Reshaping a minibinder against a PAS domain protein

The binder covers a patch on a PAS domain-containing protein from Hyphomicrobiales where helices meet neighbouring loops and strands. The patch mixes aromatic and aliphatic side chains with acidic ones, and the 67-residue binder meets it with two helices and adjoining loops.

Target sequence: MSNAATFHSRDCARFFGYWNSLPKRGLVPDRNAFDPVAIRDLMPMIVMIEYNDRQPAVFRYAGSGLTEILGYDPTRRPYLELLKDDAISSFFEASEPMMATPCGGRFGITVQAATGYVLECEALDLPFCNEREGSWIIMALVGVLGVVGMHDEEKVQILEIGAGEWIDIGAGLPRS

Starting binder sequence: MFRFFKRPFYQRIEYRVYKLYKKKNGKPISASLLVKIVYKVLKREKKGKSEDELVEIILKAIEKALK

The two are predicted to dock like this:
């Protein structure tokens, strides 16, 4: 049993509880109902990714803890730029069902950080709509579970998006 | 009507191009090239093309860029 995993689980329960408390437009809340003050202490480890028909998936927000890990603020940058080339399929496989079903997800993520450390992280991803902009927002709460390696290269990137669990929010789970 | 139940068109095209490129070439396309070429083609081709046509146009553009 990992102390880091236990700590992240409490924060995930609070994030999910907050998401559940929001008024829904169908199965998901609208982003405009989201109040960062309500979970202010979690915001340093929150990321928001916007998906629409007009552009690649982009960062809308990355908390200060995440920008320290990355070594820069990725806001307005395409998410794909962070992915190792062979991790791109995992990103599409993870993100599509969350919008299509819709559902939430919990995923392991391996990140090479700006420090050169290779971090094992877990993300809890929850969907929002942005009705005004005609887009989806996936908000993820990220927890660092531990250091699993060191890399001499200074390239910051997501090395792997691993197997995870889907979260039923009222439409069932994606078919495997 | 809201569009949030609809799979994002942009992501569908990107992933189809990624898969077909990887299948044809035995290795993944770089993220930077995928982002760049898909954006350029989709911005230009605002109207009238099917998804299949767009995917083919993008794959040809990628081949040209790599020559």
């Amino acid at each position: 049993m990992s102390n880091a995993a236990t700590f992240h689980s409490r924060d995930c329960a609070r994030f999910f509880g907050y998401w559940n408390s929001l008024p829904k437009r169908g199965l998901v809340p609208d982003r405009n109902a989201f109040d960062p003050v309500a979970i202010r202490d979690l915001m340093p480890m929150i990321v928001m990714i916007e998906y629409n028909d007009r552009q690649p998936a982009v960062f809308r927000y990355a908390g200060s803890g995440l920008t320290e890990i990355l070594g820069y603020d990725p806001t307005r940058r395409p998410y794909l730029e962070l992915l190792k080339d062979d991790a791109i399929s995992s990103f599409f496989e993870a993100s599509e069902p969350m919008m299509a079903t819709p559902c939430g997800g919990r995923f392991g993520i391996t990140v090479q950080a700006a420090t050169g450390y290779v971090l094992e992280c877990e993300a809890l991803d929850l969907p929002f709509c942005n009705e005004r902009e005609g887009s989806w927002i996936i908000m993820a709460l990220v927890g660092v579970l531990g250091v699993v390696g060191m890399h001499d290269e200074e390239k910051v990137q997501i090395l792997e998006i691993g197997a995870g669990e889907w979260i039923d929010i009222g439409a069932g789970l994606p078919r495997s | 009507m809201f569009r949030f139940f609809k799979r994002p068109f942009y992501q569908r095209i990107e992933y189809r191009v990624y898969k077909l490129y990887k299948k044809k070439n035995g290795k993944p396309i770089s993220a930077s090239l995928l982002v760049k070429i898909v954006y350029k083609v989709l911005k230009r081709e605002k109207k009238g093309k099917s998804e299949d046509e767009l995917v083919e146009i993008i794959l040809k553009a990628i081949e040209k860029a790599l020559k």

All structures here are computed, and every statement about binding is a prediction drawn from a modelled interface, not a measurement. Each variant applies edits to the baseline, the best binder so far.

The first variant combines F2I, R7H, Y18A and V35I. Phe2 touches the target's Glu131, Arg7 forms a salt bridge with its Glu96, Tyr18 contacts its Asp85, Ile88 and Ser89, and Val35 rests on its Pro78 and Leu80. Predicted affinity decreases sharply, and no reliable binding arrangement emerges. Losing both a charge pair and a ring may be responsible.

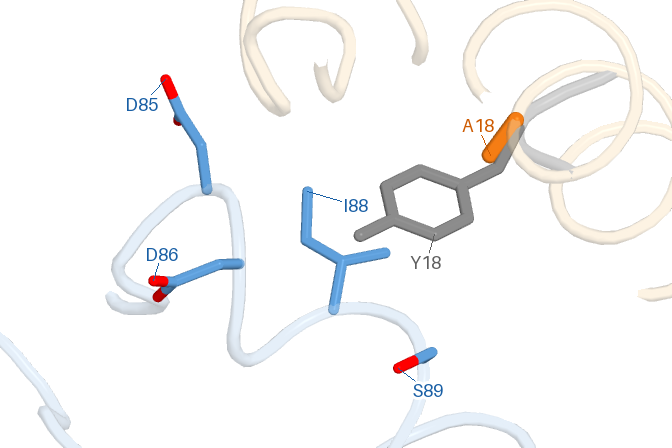
Y18A, overlaid on the baseline pose near target Asp85, Ile88 and Ser89, with the old side chain gray, the new orange and target residues blue. Only one of the repeated predictions is pictured each time, with dashes for its possible hydrogen bonds; the text counts only contacts that most of the models share.

Next come F5D, F9L, I29V and G48S. Phe9, in the first helix, lies against target Asp53; Phe5 and Ile29 only graze the target, and Gly48 has no lasting contact. Predicted affinity decreases. Leu9 keeps a backbone hydrogen bond to Asp53 but loses the packing, and binder Tyr15 leaves target Ser89 and Glu93. Either loss could matter.

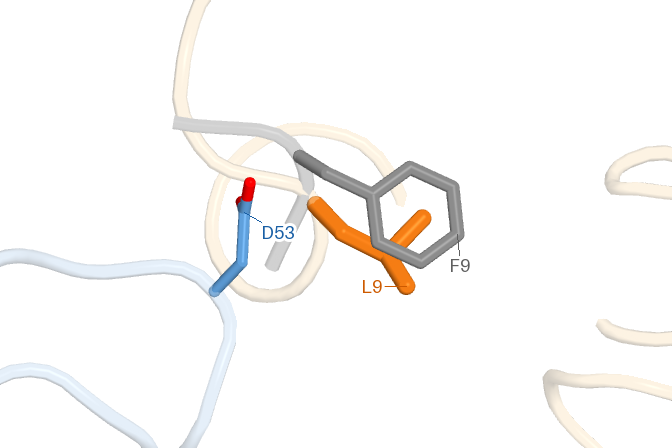
F9L beside target Asp53.

F2D and Y10L change the loop residue at target Glu131 and a first-helix ring lying along the target's Asp53 to Pro56. Predicted affinity falls steeply, leaving the complex uncertain. Leucine may be a poor substitute for a flat ring against this loop.

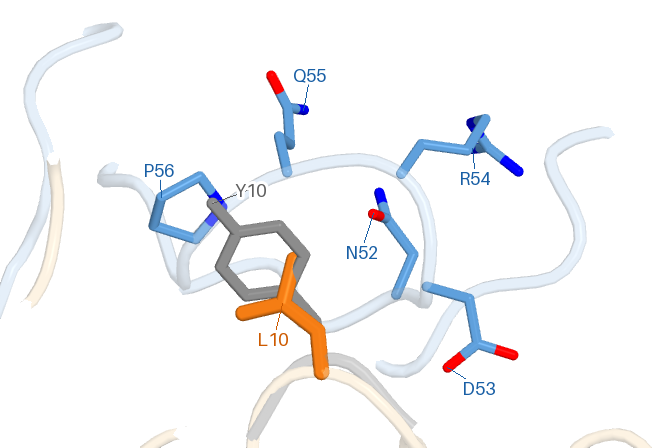
Y10L beside target Asn52 to Pro56.

Another variant joins F2D, R7A, Y18H and P28N, altering the contacts with target Glu131, Glu96 and Ile88, and the proline resting on target Asp85 and Asp86. Predicted affinity is about unchanged, so the baseline stays. Asp2 loses contact and Ala7 cannot form the salt bridge, but His18 packs on target Ile88 and Phe92 and hydrogen-bonds to Ser89, while Asn28 bonds to the Asp85 backbone. Gains may offset losses. The tolerance of F2D here points to Y10L as the earlier problem.

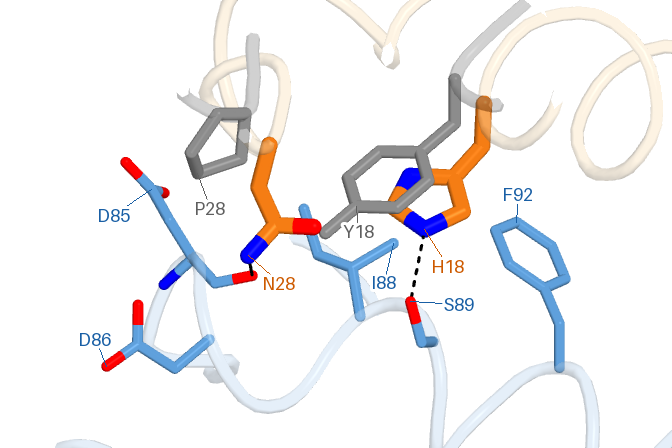
Y18H and P28N near target Asp85, Ile88, Ser89 and Phe92.

R3N and E14W replace a loop arginine with no stable contact and a first-helix glutamate against target Phe92. The result is a large decrease in predicted affinity, with no dependable pose. Tryptophan may be too bulky here.

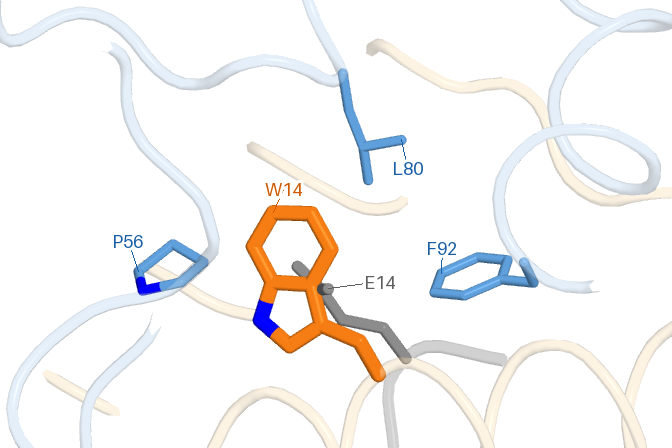
E14W near target Pro56, Leu80 and Phe92.

R3D changes the same arginine, while Y18K replaces the ring on target Ile88 and Ser89. Predicted affinity drops heavily, and the binder cannot be placed with confidence. A flexible, charged lysine probably covers Ile88 less well than a ring, though the charge reversal at position 3 could contribute.

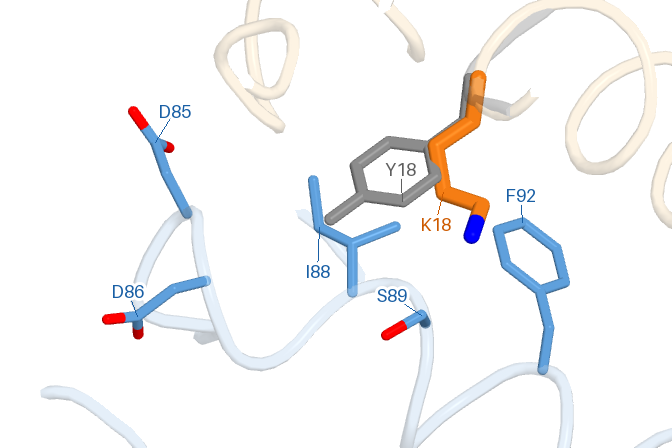
Y18K near target Asp85, Ile88 and Ser89.

Y15L and A31F act on both helices. Tyr15 packs on target Phe92 and hydrogen-bonds to Glu93; Ala31 touches target Leu80 and bonds through its backbone to Asp85. Predicted affinity decreases greatly, without a credible pose. Leucine lacks tyrosine's hydroxyl, and phenylalanine may crowd a close approach.

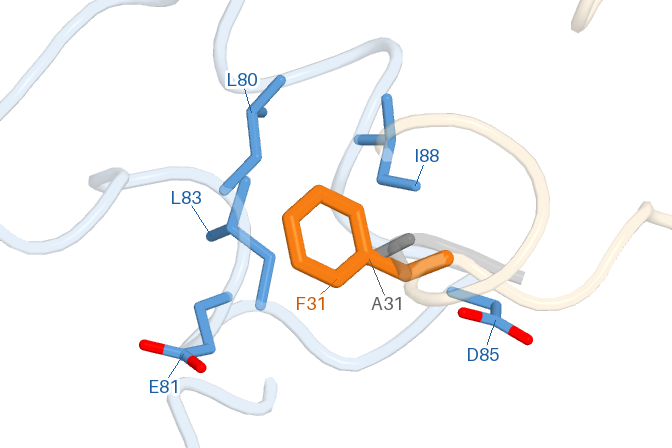
A31F near target Leu80, Leu83, Asp85 and Ile88.

A31F appears again with P8Y, E14Q and L34A. Pro8 sits against target Asn52 and Met99, Glu14 against its Phe92, and Leu34 brushes its Leu80. A large decrease in predicted affinity follows, and the arrangement is unresolved. Crowding at position 31 is plausible, as is losing proline's restraint on the loop.

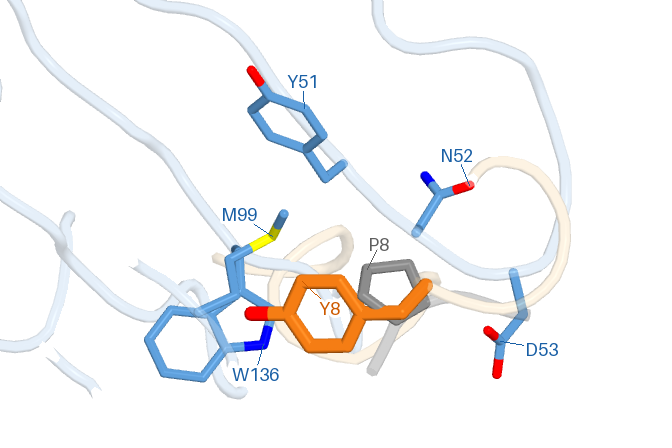
P8Y, overlaid on the baseline pose near target Asn52, Met99 and Trp136.

S30R and A31Y replace a serine that skims target Asp85 and the alanine against its Leu80. Predicted affinity is far lower, with no convincing complex. Every aromatic tried at position 31 has accompanied such a loss, suggesting limited room.

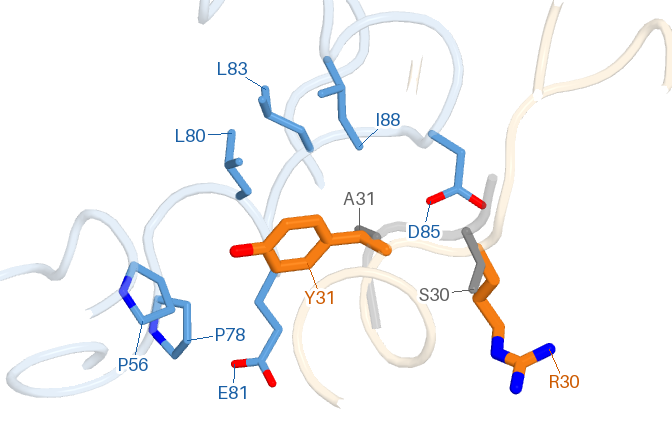
A31Y and S30R near target Leu80, Asp85 and Ile88.

Q11K and Y18F both alter the first helix. Gln11 packs on target Tyr51 and Phe92 and hydrogen-bonds to Ser95, while Tyr18 bonds to the target's Asp85 backbone. Predicted affinity decreases sharply, and no pose is trustworthy. Lysine may place a charge among aromatic rings, and phenylalanine has no polar group to offer.

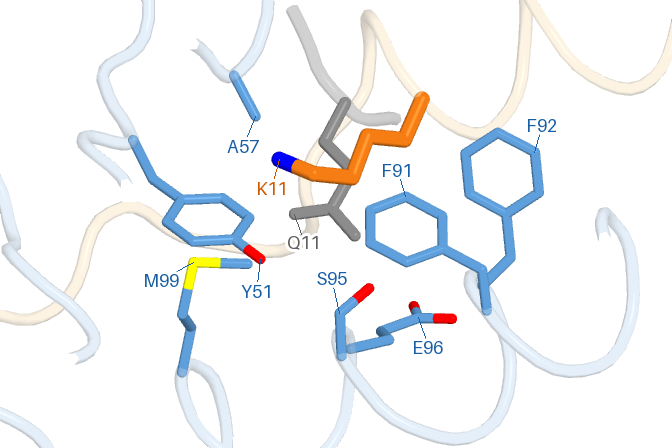
Q11K near target Tyr51, Phe92 and Ser95.

Y10Q and L34I change the ring along target Asp53 to Pro56 and the leucine at the edge of its Leu80. Predicted affinity suffers a large decrease, leaving the binder's position in doubt. As with Y10L, removing the ring is the likelier cause.

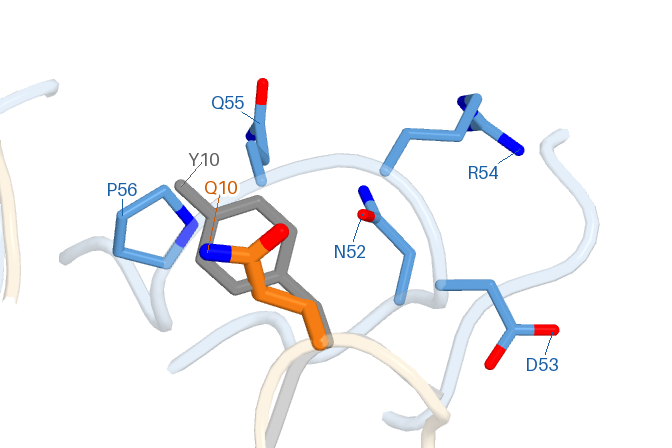
Y10Q beside target Asn52 to Pro56.

Y10W and Q11Y replace that same ring and the glutamine against target Tyr51, Phe92 and Ser95. Predicted affinity increases, and this variant becomes the baseline. The pose shifts, with Trp10 still covering the target loop. Tyr11 keeps the Ser95 hydrogen bond, adds one to the target's Glu96 backbone, and reaches its Phe91 and Met99. The ring seems to fill a largely nonpolar site better, although either edit may contribute.

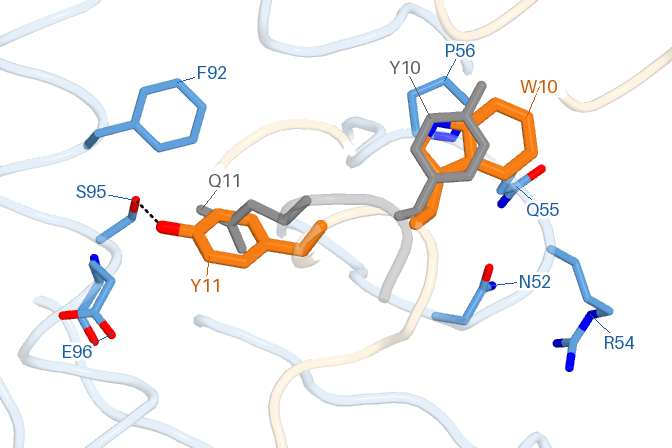
Q11Y and Y10W near target Arg54, Pro56, Phe92, Ser95 and Glu96.

Y18H and A31P follow. Tyr18 now contacts target Ile88, Ser89 and Phe92, while Ala31 touches its Leu83 and Ile88 and makes backbone hydrogen bonds with Asp85. Predicted affinity holds roughly steady, and neither edit is kept. His18 preserves the packing but not the hydrogen bond to Ser89. Pro31 adds packing on target Leu80 and Asp85 but has no backbone NH to donate, so the exchange may be even.

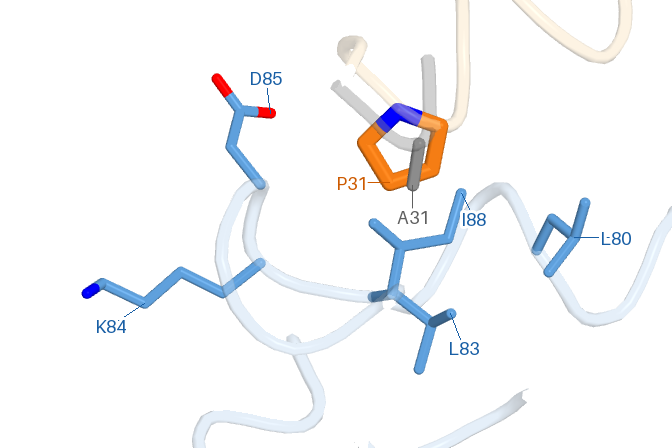
A31P near target Leu80, Leu83, Asp85 and Ile88.

A31P is next combined with Y11W, P28N and K46G. Tyr11 occupies the site around target Phe92, Pro28 touches its Ile88, and Lys46 makes no lasting contact. Predicted affinity increases, and all four edits enter the baseline. Trp11 packs on target Tyr51, Phe92, Glu96 and Met99 and still bonds to Ser95. Pro31 nestles against target Leu80, Leu83 and Ile88, Asn28 stays on Ile88, and binder Phe2 gains target Cys129 and Trp136. A closer nonpolar fit is plausible, but no edit is isolated.

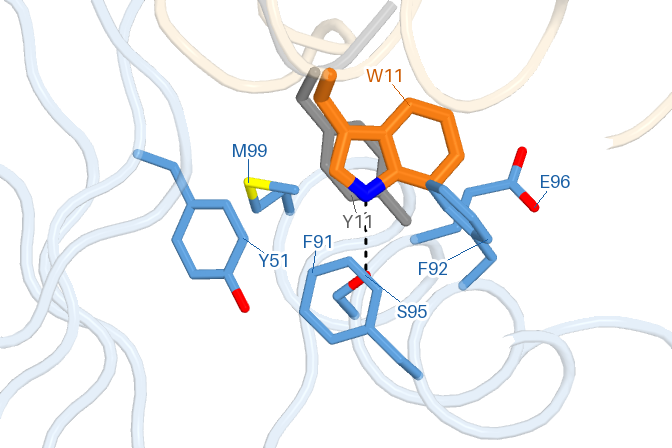
Y11W near target Tyr51, Phe92, Ser95 and Met99.

F2E, F9L, W11Y and S32K alter the rings on target Trp136, Asp53 and Phe92, and a serine grazing its Glu81. Predicted affinity decreases. Lys32 bonds to the Glu81 backbone and Tyr11 regains its earlier contacts, but Glu2 loses the target and Leu9 stops packing on Asp53. Lost aromatic surface may outweigh the added hydrogen bonds.

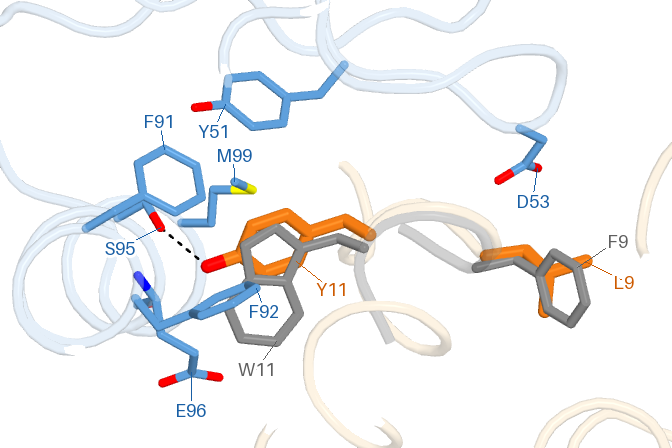
W11Y and F9L near target Tyr51, Asp53, Phe92 and Ser95.

In F5V, F9L, S30Q and P31G, the old residues touch target Trp136, Asp53, Asp85 (faintly) and the patch around Leu80, respectively. Predicted affinity decreases substantially. Leu9 retains its contacts this time, but Val5 loses the target, and Gln30 and Gly31 only skim it. Glycine probably leaves proline's space empty and loosens the start of the second helix.

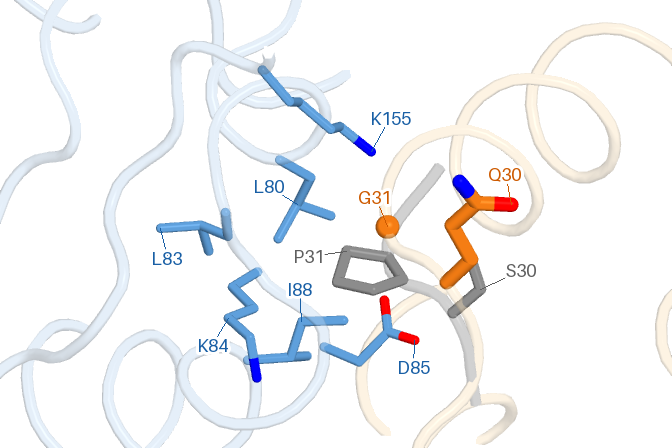
P31G and S30Q near target Leu80, Leu83, Asp85 and Ile88.

F4I, R7H, V35G and Y39H change a ring on target Gly134 and Trp136, the salt bridge to its Glu96, a valine on its Pro56, Pro78 and Leu80, and a tyrosine brushing Pro56. Predicted affinity plunges, and no reliable pose remains. Nonpolar packing is probably lost at separate sites, and glycine may destabilize the helix.

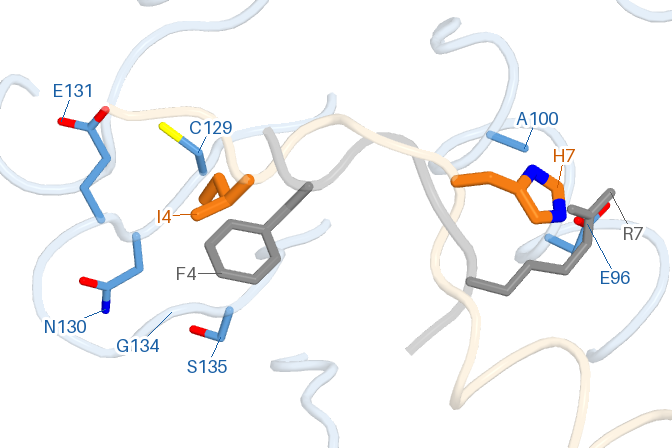
F4I and R7H near target Glu96, Cys129 and Gly134.

W11Y and Y18H replace the two first-helix rings that share target Phe92. Predicted affinity decreases. His18 keeps the same packing partners, while Tyr11 bonds to the target's Glu96 backbone but loses its Tyr51. Since Y18H appeared in variants with little predicted change, tryptophan seems preferable at position 11, though that remains an inference.

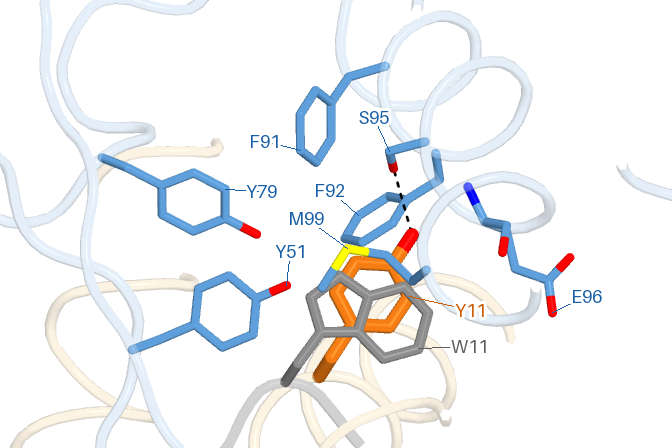
W11Y near target Tyr51, Phe92, Ser95 and Met99.

The best design therefore carries Y10W, Q11W, P28N, A31P and K46G. Its modelled interface is confident, and its predicted affinity is far above that of the start.

Final binder sequence: MFRFFKRPFWWRIEYRVYKLYKKKNGKNISPSLLVKIVYKVLKREGKGKSEDELVEIILKAIEKALK

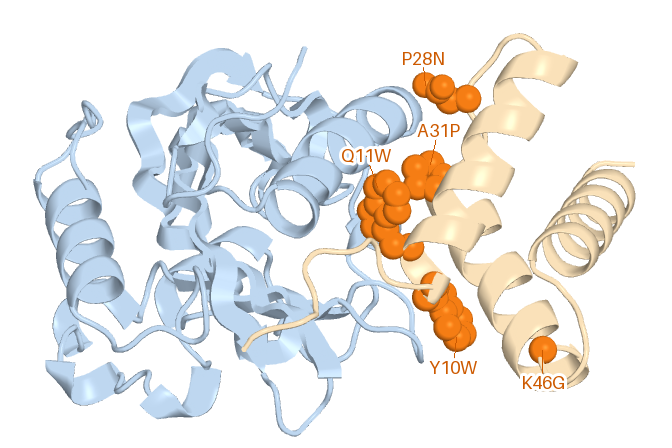
The final complex, with the target pale blue, the binder pale orange and side chains that differ from the start as orange spheres.

Against this target, the predictions favor large rings on the binder's first helix: an aromatic at position 10 along target Asp53 to Pro56, and tryptophan at 11 among target Tyr51, Phe92 and Met99, hydrogen-bonded to Ser95. Position 18 suits a ring with a polar group, tyrosine or histidine, over target Ile88 and Ser89. The second helix wants compact nonpolar residues, proline or alanine at 31 and valine at 35, near target Leu80. Binder phenylalanines at 2, 4 and 5 cover target Trp136, and Phe9 rests on its Asp53.

The predictions disfavor aromatics or glycine at 31, nonaromatic residues at 10 and 18, lysine at 11, tryptophan at 14 and leucine at 9. Because these edits always came with others, the most persuasive lessons are those that recur across variants.